The binder covers a surface of the target, a MIP18 family-like domain-containing protein from Pseudomonadota, where a helix bearing charged and aromatic side chains meets neighboring strands and the N-terminal tail. Structures and binding effects alike are computed, and none has been tested by experiment.

Target sequence: MIRAEAMSEPENATVCDSIRDALRMIIDPELGRNIVDLGLIYDVSVEDGGIAHVTMTTTTKGCPASEYLKEAVRNCVWYVPGVEYAEVRLTYEPAWTPDMMAG

Starting antibody Fv: VH: EVQLVESGGGLVQPGGSLRLSCAASGFTLSDYRIHWVRQAPGKGLEWVAYILPVKGTLSYADSVKGRFTISADTSKNTAYLQMNSLRAEDTAVYYCARLPDRGPHEEDFKSNYWGQGTLVTVSS VL: DIQMTQSPSSLSASVGDRVTITCRASQSTYYLLAWYQQKPGKAPKLLIYSDDKLKSGVPSRFSGSRSGTDFTLTISSLQPEDFATYYCQQFGSYGRVTFGQGTKVEIK

Structure prediction before any mutation:
């Protein structure tokens, strides 16, 4: 018998790490780097019940690439083990700057 | 075209068993929560169970837990509801459905597909 | 589990009336609430998804709204084809689902 997973705090932290790892596979079409290293992922959290929340931005507000990236993030996150639902929020507060990039 | 077709309903005595099938076409069943929802004559809708094959997760309503088993055969694109130890209060039309959900794609939020229903009657 | 309390259980109305049906959730964890219409012998038909979004092909006289844990379906001007039973439905934790008890809308 398989039952729905109940996520504890340590398991939720692991799921968040897995989400960030998975999101590194998504490449920003403007800059050609993965969206995590570009600093486009502002926050990742998982609440009990497997509800993943991702807050993201884009380098250019309001263009068609914004919707494409949001959909790509939702799809990617939903398939991560431990995620039952994926909520993705696009924000420009704060606006992205190049200083947000890793490395 | 997305379709769900239930089968396997019928008349059974209390304590008996039936196996319902939900054959899906037009989409890959393993990627979605497939729900069973029942409706007793003259009554409201009651959620029974779901399965999400790609993640191997499932859940049951308390009223059927321990008596019903949900499963899926992804090679046949079909979900099943094995109903054991049937009681008179299990008498209902049983639907399989895809419900609006936060699935992998934006369009999943507005997806709604129901089969035609299959009648299960539990009577002496 | 999230419990849904739907009211009224039935109502009588005339063609042209404004009709309001409410559902109250016992807690506000997940706001993926849907409204369905069901006619005798038929499977439920989706009207409203994600609290307030109208399904394509559904007449604009139907609308949904939310205030906290209170959700409302409104029919602005009742038509003959709207006499049916209406249900709210919400997802809970771990993919579980809860339906309201239903509201039967009858001809006055």
């Amino acid at each position: 018998m398989i039952r729905a997973e109940a996520m504890s705090e340590p398991e939720n932290a692991t799921v968040c790490d897995s989400i960030r790892d998975a999101l590194r596979m998504i490449i920003d079409p403007e800059l050609g780097r993965n969206i995590v290293d570009l600093g486009l992922i502002y926050d990742v959290s998982v609440e009990d019940g497997g509800i993943a929340h991702v807050t993201m931005t884009t380098t250019t507000k309001g263009c068609p690439a914004s919707e494409y990236l949001k959909e790509a993030v939702r799809n990617c996150v939903w398939y991560v083990p431990g995620v039952e639902y994926a909520e993705v929020r696009l924000t420009y507060e704060p606006a992205w700057t190049p200083d947000m990039m890793a490395g | 075209e997305v379709q769900l077709v239930e089968s396997g309903g019928g008349l059974v005595q209390p304590g008996g068993s039936l196996r319902l099938s939900c054959a899906a076409s037009g989409f890959t069943l393993s990627d979605y929560r497939i729900h069973w929802v029942r409706q007793a004559p003259g009554k409201g809708l009651e959620w029974v169970a779901y399965i999400l094959p790609v993640k191997g997760t499932l859940s049951y309503a308390d009223s059927v837990k321990g008596r019903f088993t949900i499963s899926a055969d992804t090679s046949k694109n079909t979900a099943y509801l094995q109903m054991n130890s049937l009681r008179a209060e299990d008498t209902a039309v049983y639907y399989c459905a895809r419900l609006p959900d936060r699935g992998p794609h934006e369009e999943d939020f507005k997806s709604n597909y129901w089969g035609q229903g299959t009648l299960v009657t539990v009577s002496s | 589990d999230i419990q849904m309390t739907q009211s009224p259980s039935s109502l009588s109305a005339s063609v042209g009336d404004r009709v309001t049906i409410t559902c109250r959730a016992s807690q506000s964890t997940y706001y993926l609430l849907a409204w369905y219409q069901q006619k005798p012998g038929k499977a439920p038909k989706l009207l409203i998804y994600s609290d307030d979004k109208l399904k394509s092909g559904v007449p604009s006289r139907f609308s949904g709204s939310r205030s906290g844990t209170d959700f409302t379906l409104t029919i602005s001007s009742l038509q003959p084809e709207d006499f049916a039973t209406y249900y709210c439905q919400q997802f809970g934790s771990y993919g579980r689902v809860t339906f309201g008890q239903g509201t039967k809308v009858e001809i006055k």

H: and L: mark the antibody's heavy and light chains, each numbered sequentially, and residues without a prefix belong to the target. At the start, CDR-H2 rests against Trp78 and Tyr79 on the helix, H:Arg33 forms a salt bridge with Glu84, and CDR-H3 spans helix and strand. The light chain meets Gly49, Ile51 and Tyr85. The starting design is the first running best.

## Mutant 1: H:P104I

In predicted binding, is H:P104I an improvement or a regression over the running best? Neither; it performs on par.

H:Pro104 in CDR-H3 lies against Asn75, Trp78 and Tyr79. Isoleucine, also nonpolar, keeps these contacts. It and H:Gly103 gain backbone hydrogen bonds to Arg74, while H:Glu106 loses its salt bridge to that residue, so the changes may cancel. Proline stays.

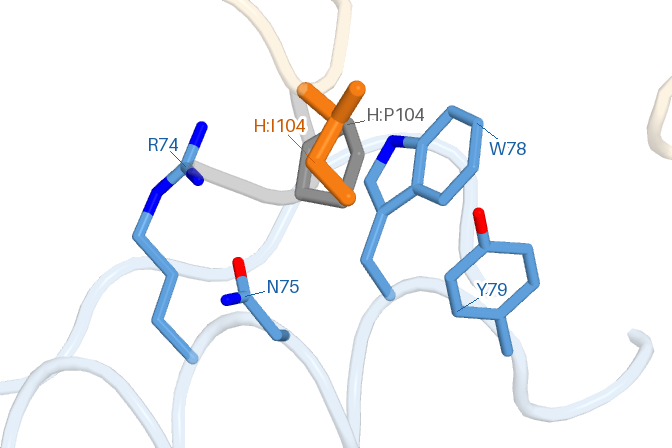
H:P104I beside Arg74, Asn75, Trp78 and Tyr79, with the old side chain gray, the new one orange and target residues blue. In every panel, a dashed line is a polar contact in that particular model; only those that persist from model to model count as bonds in the text.

## Mutant 2: H:G103F, L:F91Y, L:R96K

Do H:G103F, L:F91Y and L:R96K undermine what the running best does well? Yes, predicted binding falls sharply.

Originally H:Gly103 grazes Arg74 and Trp78, while in CDR-L3, L:Phe91 leans on Tyr85 and L:Arg96 brushes it. The mutant cannot be placed reliably on the target. A ring in place of glycine might crowd the helix, but no replacement can be blamed individually.

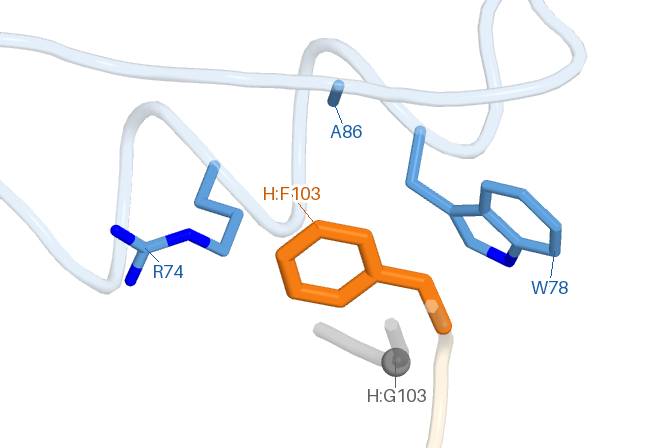
H:G103F with Arg74, Trp78 and Ala86.

## Mutant 3: H:K55L

Would H:K55L be worth keeping? No, modeled binding declines steeply.

H:Lys55 in CDR-H2 rests along Trp78 and Tyr79 and hydrogen-bonds to the backbone of Trp78 and Val83. With leucine, no dependable binding arrangement emerges. Exposed carbonyls at a helix end suit a positive amino group, which leucine lacks, so the lysine probably serves as an anchor.

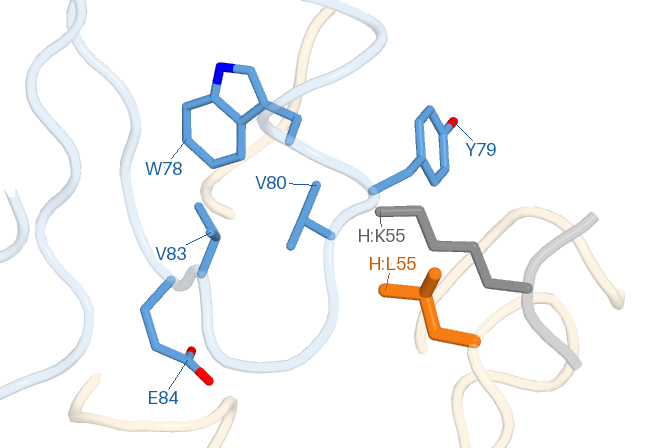
H:K55L with Trp78, Tyr79, Val80, Val83 and Glu84.

## Mutant 4: H:G56S

Is H:G56S a predicted step forward or back? Neither; it is about level with the running best.

H:Gly56 only skims Ile2 in the target's tail. Serine makes no lasting contact, and neighboring H:Lys55 leaves Tyr79. A small polar side chain appears to add little here, and glycine remains.

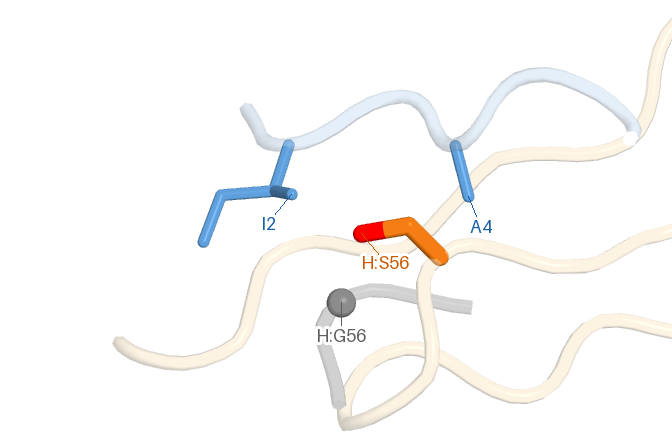
H:G56S near Ile2 and Ala4.

## Mutant 5: H:D31N, H:L52S, H:T57R

Do H:D31N, H:L52S and H:T57R weaken the running best? No, the mutant is predicted to keep pace.

H:Asp31 makes slight contact with Trp78 and H:Leu52 sits against it, but neither replacement holds on to the target. H:Thr57, marginally touching Ile2 and Glu84, becomes an arginine that forms salt bridges with Glu9 and Glu84. These may offset the lost packing and the loss of the bridge between H:Glu106 and Arg74. None of the replacements is kept.

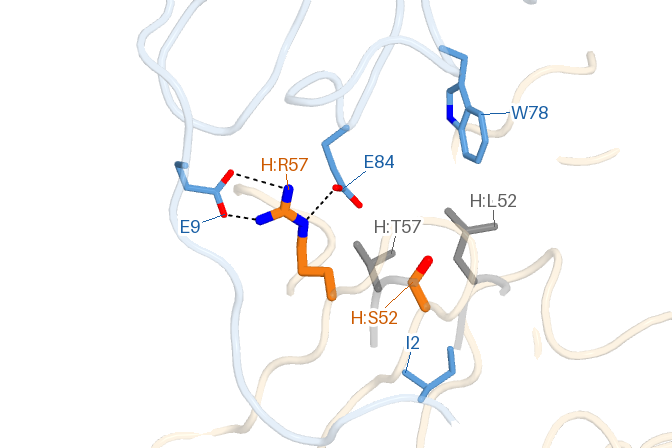
H:T57R and H:L52S with Ile2, Glu9, Trp78 and Glu84.

## Mutant 6: H:L58R, H:P104I, H:H105Y

Would adopting H:L58R, H:P104I and H:H105Y pay off? No, computed binding declines.

Beforehand, H:Leu58 contacts Ile2, H:Pro104 lies on the helix, and H:His105 is at the edge of Glu71 and Asn75. The mutant's position on the target is uncertain. Since H:P104I alone is tolerated, the cost probably comes from the other replacements or from the combination.

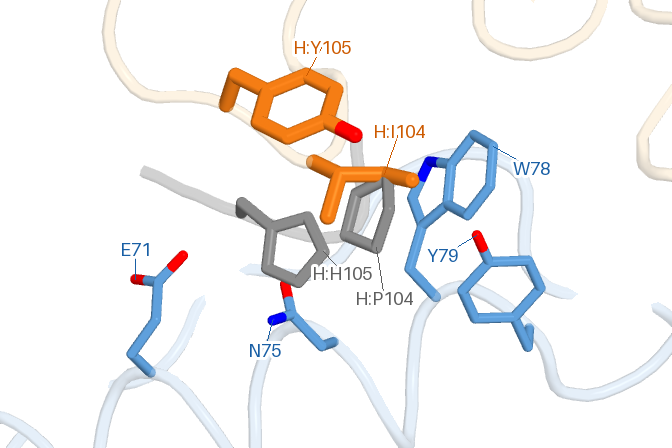
H:P104I and H:H105Y with Glu71, Asn75, Trp78 and Tyr79.

## Mutant 7: H:G56D, H:R102Y, L:Y30S

Do H:G56D, H:R102Y and L:Y30S make an improvement or a regression? A predicted improvement.

H:Arg102 has a salt bridge to Glu87, a backbone hydrogen bond to Trp78 and contact with Tyr85. Tyrosine gives up those bonds, lies against Ile51 and Tyr85, and pairs its backbone with that of Ala86. In CDR-L1, serine exchanges L:Tyr30's contact with Ile51 for hydrogen bonds to Glu47 and His53. H:Asp56 meets Ile2 more fully than glycine does.

An aromatic ring on the nonpolar patch and a small hydroxyl at its polar edge plausibly suit these strands, though the credit cannot be divided. All three replacements enter the running best.

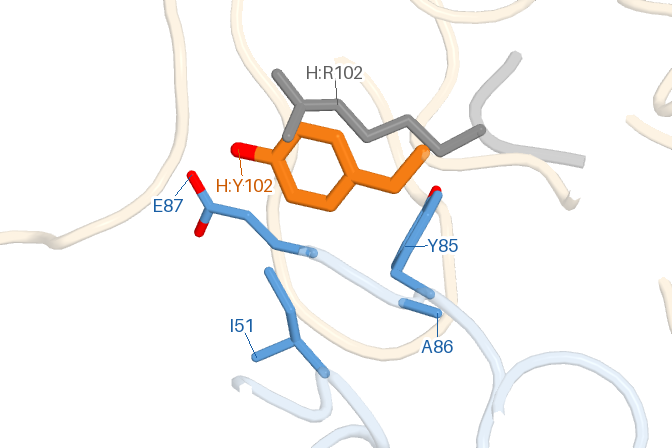
H:R102Y with Ile51, Tyr85, Ala86 and Glu87.

## Mutant 8: H:Y50F, H:T57Y, L:G95D

Do H:Y50F, H:T57Y and L:G95D undermine the running best? Yes, severely in the prediction.

In the running best, H:Tyr50 grazes Glu84, H:Thr57 nestles against Ala4 and Glu84, and L:Gly95 makes a backbone hydrogen bond to Tyr85. The mutant yields no trustworthy complex. A lost hydroxyl, added bulk or a new negative charge in this region could each contribute.

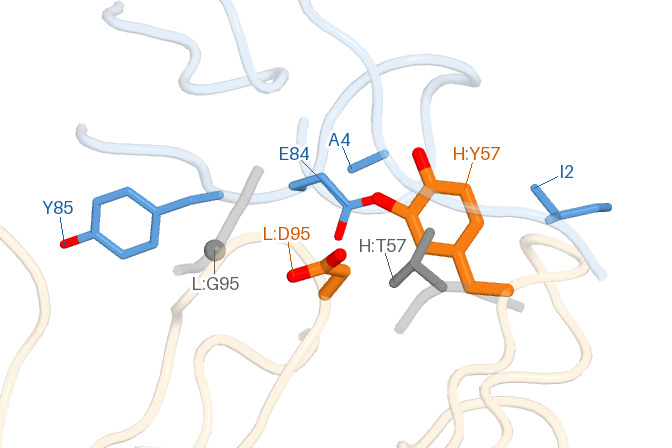
H:T57Y and L:G95D with Ile2, Ala4, Glu84 and Tyr85.

## Mutant 9: H:Y102L, L:S30Q, L:Y31T

Would H:Y102L, L:S30Q and L:Y31T be worth keeping? No, binding is expected to weaken.

H:Leu102 still meets Tyr85 and gains a backbone hydrogen bond to Trp78, but lacks tyrosine's contact with Ile51 and pairing with Ala86. L:Gln30 loses serine's bonds to Glu47 and His53 and only brushes Ile51, which L:Thr31 no longer covers as L:Tyr31 does. Together these changes seem to loosen the hold on the strands.

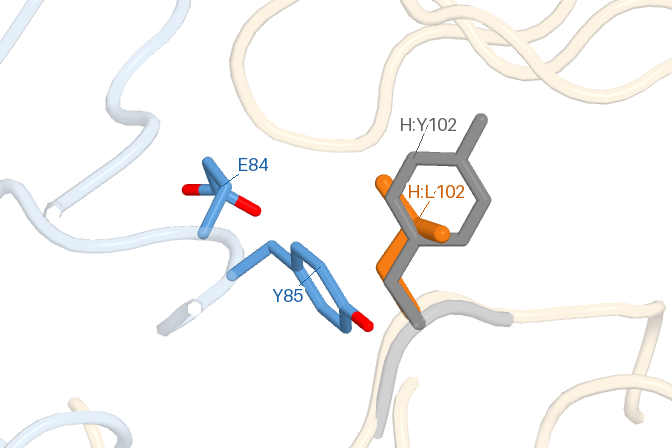
H:Y102L with Glu84 and Tyr85, the old binder superimposed on the new pose.

## Mutant 10: H:F109L

Is H:F109L an improvement or a regression over the running best? A large predicted improvement.

H:Phe109 in CDR-H3 presses against Arg74, whereas leucine scarcely reaches it. Elsewhere, H:Glu106 gains a salt bridge with Lys70, H:Lys55 adds a hydrogen bond to the Val80 backbone, and H:Glu107 no longer sits near the like-charged Glu71. H:Leu58 shifts from Ile2 to Met1, and H:Tyr102 leaves Ile51.

The benefit looks indirect, perhaps because the smaller side chain lets the loop settle more favorably. This mutant becomes the running best.

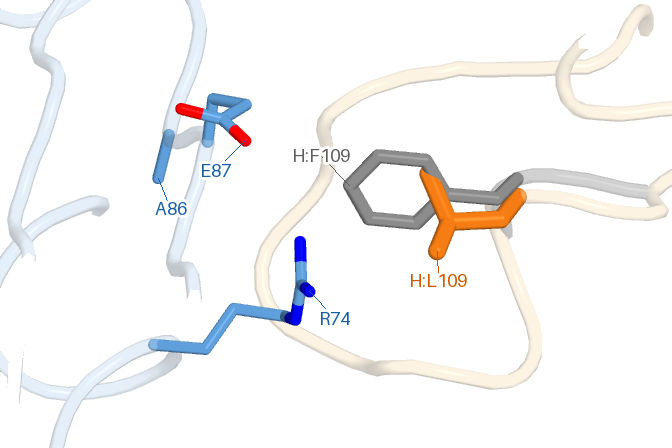
H:F109L with Arg74, Ala86 and Glu87.

## Mutant 11: H:D56M, H:P104W, H:L109R

Do H:D56M, H:P104W and H:L109R erode what the running best achieves? Yes, modeled binding is far poorer.

H:Met56 loses aspartate's backbone pairing with Ile2. H:Trp104 contacts Tyr79, giving up proline's fit against Asn75 and Trp78 and its backbone bond to Asn75. H:Arg109 bridges to Glu87 but brings positive charge close to Arg74. H:His105 also loses a hydrogen bond to Glu71, and H:Glu106 its bridge to Lys70. Bulk and repulsion may jointly unseat CDR-H3.

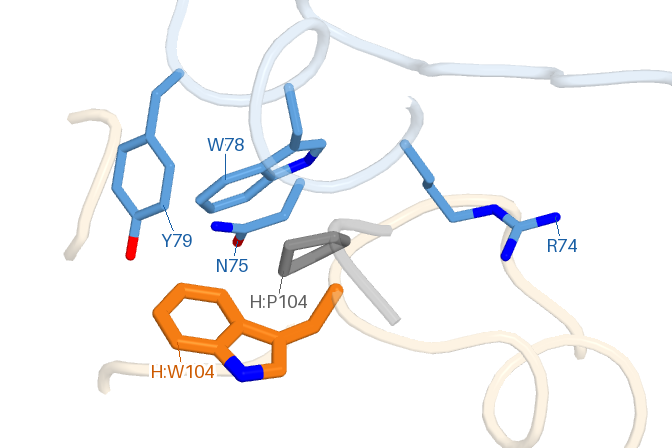
H:P104W with Arg74, Asn75, Trp78 and Tyr79.

## Mutant 12: H:G103A, H:E106I, H:L109I

If H:G103A, H:E106I and H:L109I were adopted, would binding benefit? No, it is predicted to drop greatly.

H:Ala103 meets Trp78 more closely than glycine does, but H:Ile106 cannot make glutamate's salt bridges with Lys70 and Arg74. H:Ile109 lacks even leucine's faint contact with Arg74. The binder shifts, and H:Thr57 parts from Glu84. The lost charge pairing is a plausible cause, although it is not tested alone.

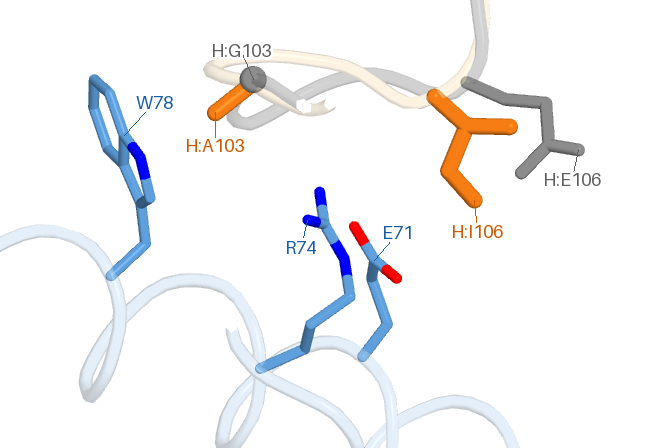
H:E106I and H:G103A with Glu71, Arg74 and Trp78, the old binder overlaid on the new pose.

## Mutant 13: H:Y50F

Does H:Y50F advance the running best or set it back? It is a large setback in computed binding.

H:Tyr50 has only slight contact with Glu84 and Tyr85, and phenylalanine still skims Glu84. Yet H:Thr57 loses its hydrogen bond to Glu84, H:Lys55 its bond to Val80, and H:Leu58 its contact with Met1, despite new light-chain contacts with Tyr85. The hydroxyl may help organize CDR-H2. Its removal could also account for mutant 8.

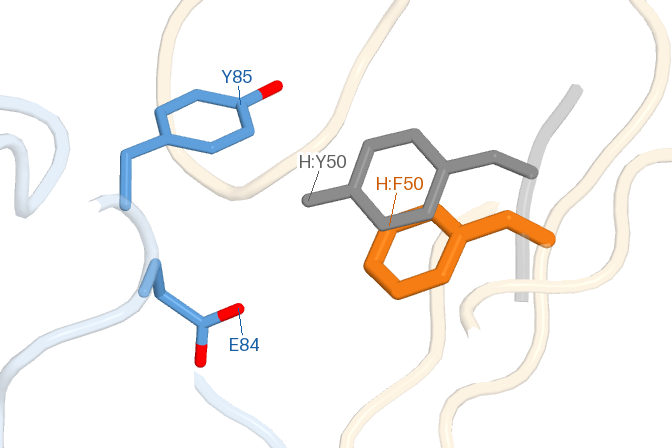
H:Y50F with Glu84 and Tyr85.

## Mutant 14: H:D56Y

Does H:D56Y undermine the running best? Yes, predicted binding is weaker.

H:Asp56 pairs its backbone with that of Ile2. Tyrosine preserves this bond and adds packing against Ile2, so the contacts do not explain the decline.

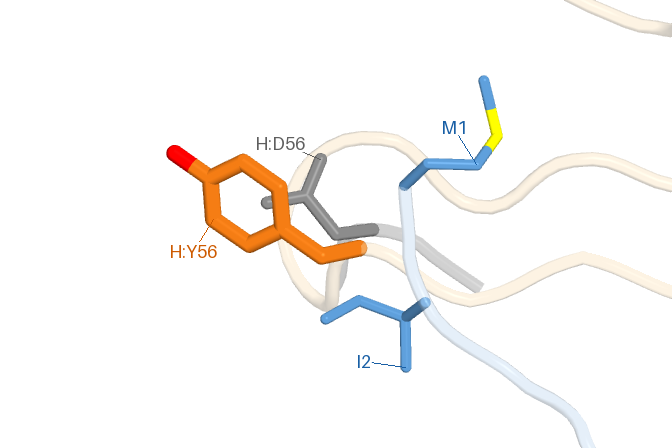
H:D56Y with Met1 and Ile2.

## Mutant 15: L:R96S

Would L:R96S be worth keeping? Not especially; modeled binding barely changes.

L:Arg96 sits near the like-charged Arg3. Serine removes that pairing without making a stable contact of its own, and L:Tyr94 leaves Gly49. The repulsion may be minor, or its relief may be offset. Arginine stays.

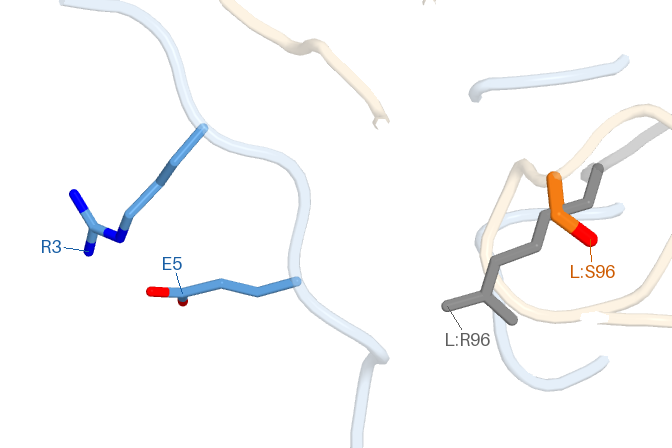
L:R96S near Arg3 and Glu5.

## Mutant 16: L:Y31F

Is L:Y31F an improvement or a regression? An improvement, according to the prediction.

L:Tyr31 hydrogen-bonds to Glu47 and rests on Ile51. Phenylalanine gives up that bond but lies against both Ile51 and Tyr85. H:Pro104 also gains contact with Tyr79, while L:Tyr94 leaves Gly49. Covering the nonpolar patch seems to matter more here than the hydroxyl does, and the replacement joins the running best.

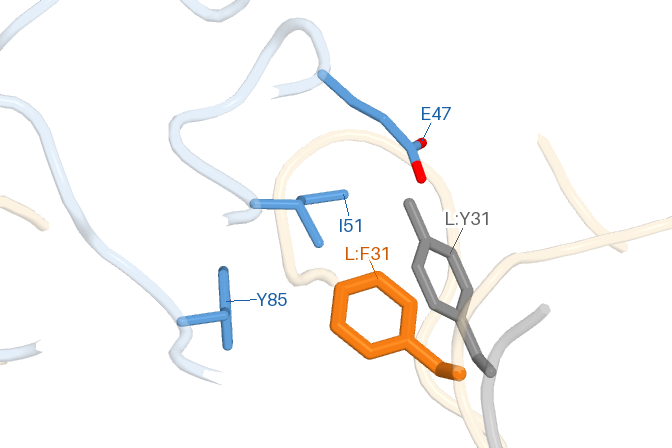
L:Y31F with Glu47, Ile51 and Tyr85.

## Mutant 17: H:L109E

Does H:L109E undermine what the running best does well? Yes, expected binding falls steeply.

Where leucine only grazes Arg74, glutamate lies against it and forms a salt bridge. However, H:Glu106 loses its own bridge to Arg74 and comes near the like-charged Glu67, and H:Pro104 loses its backbone bond to Asn75. The new glutamate apparently competes for Arg74 and disturbs the loop.

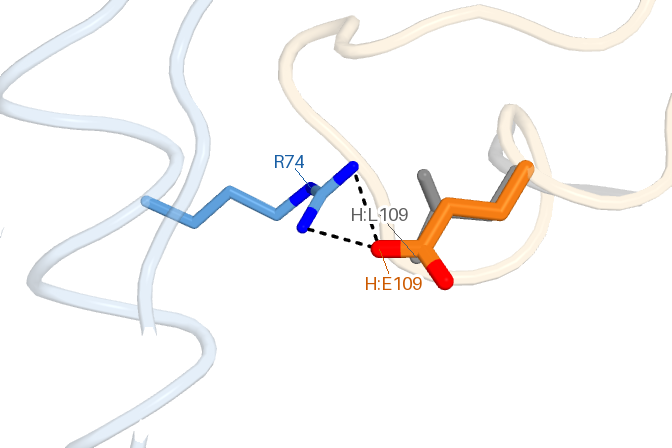
H:L109E with Arg74.

## The overall best design

Mutant 16 is the overall best, carrying H:G56D, H:R102Y, H:F109L, L:Y30S and L:Y31F. It is predicted to bind far better than the starting design, and its interface is modeled with confidence.

Final sequence: VH: EVQLVESGGGLVQPGGSLRLSCAASGFTLSDYRIHWVRQAPGKGLEWVAYILPVKDTLSYADSVKGRFTISADTSKNTAYLQMNSLRAEDTAVYYCARLPDYGPHEEDLKSNYWGQGTLVTVSS VL: DIQMTQSPSSLSASVGDRVTITCRASQSTSFLLAWYQQKPGKAPKLLIYSDDKLKSGVPSRFSGSRSGTDFTLTISSLQPEDFATYYCQQFGSYGRVTFGQGTKVEIK

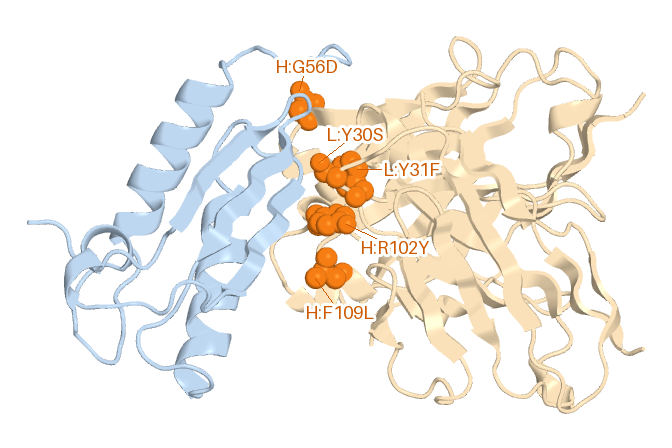
The whole final complex, with the target pale blue, the binder pale orange and side chains that differ from the start as orange spheres.

## What this target wants from a binder

On the helix, the predictions favor H:Lys55 bonding to the backbone of Trp78, Val80 and Val83, with nonpolar H:Leu52, H:Val54 and H:Pro104 around Trp78. Isoleucine is also tolerated at H:104. The acidic H:Glu106 pairs with Lys70 and Arg74, and leucine is the preferred residue among those tried at H:109.

On the strands, they favor aromatic rings, with H:Tyr102 along Tyr85, Ala86 and Glu87 and L:Phe31 over Ile51 and Tyr85, beside a small hydrogen-bonding L:Ser30 at Glu47. H:Arg33 and H:Thr57 supply polar partners for Glu84, apparently supported by the hydroxyl of H:Tyr50.

The predictions argue against making H:Lys55 nonpolar, removing the H:Tyr50 hydroxyl, placing tyrosine at H:56 or adding a competing acid at H:109. Less certainly, since these come only from combined replacements, they disfavor bulky rings at H:103 and H:104 and the loss of charge at H:106. A new contact appears most useful when it leaves the neighboring anchors in place.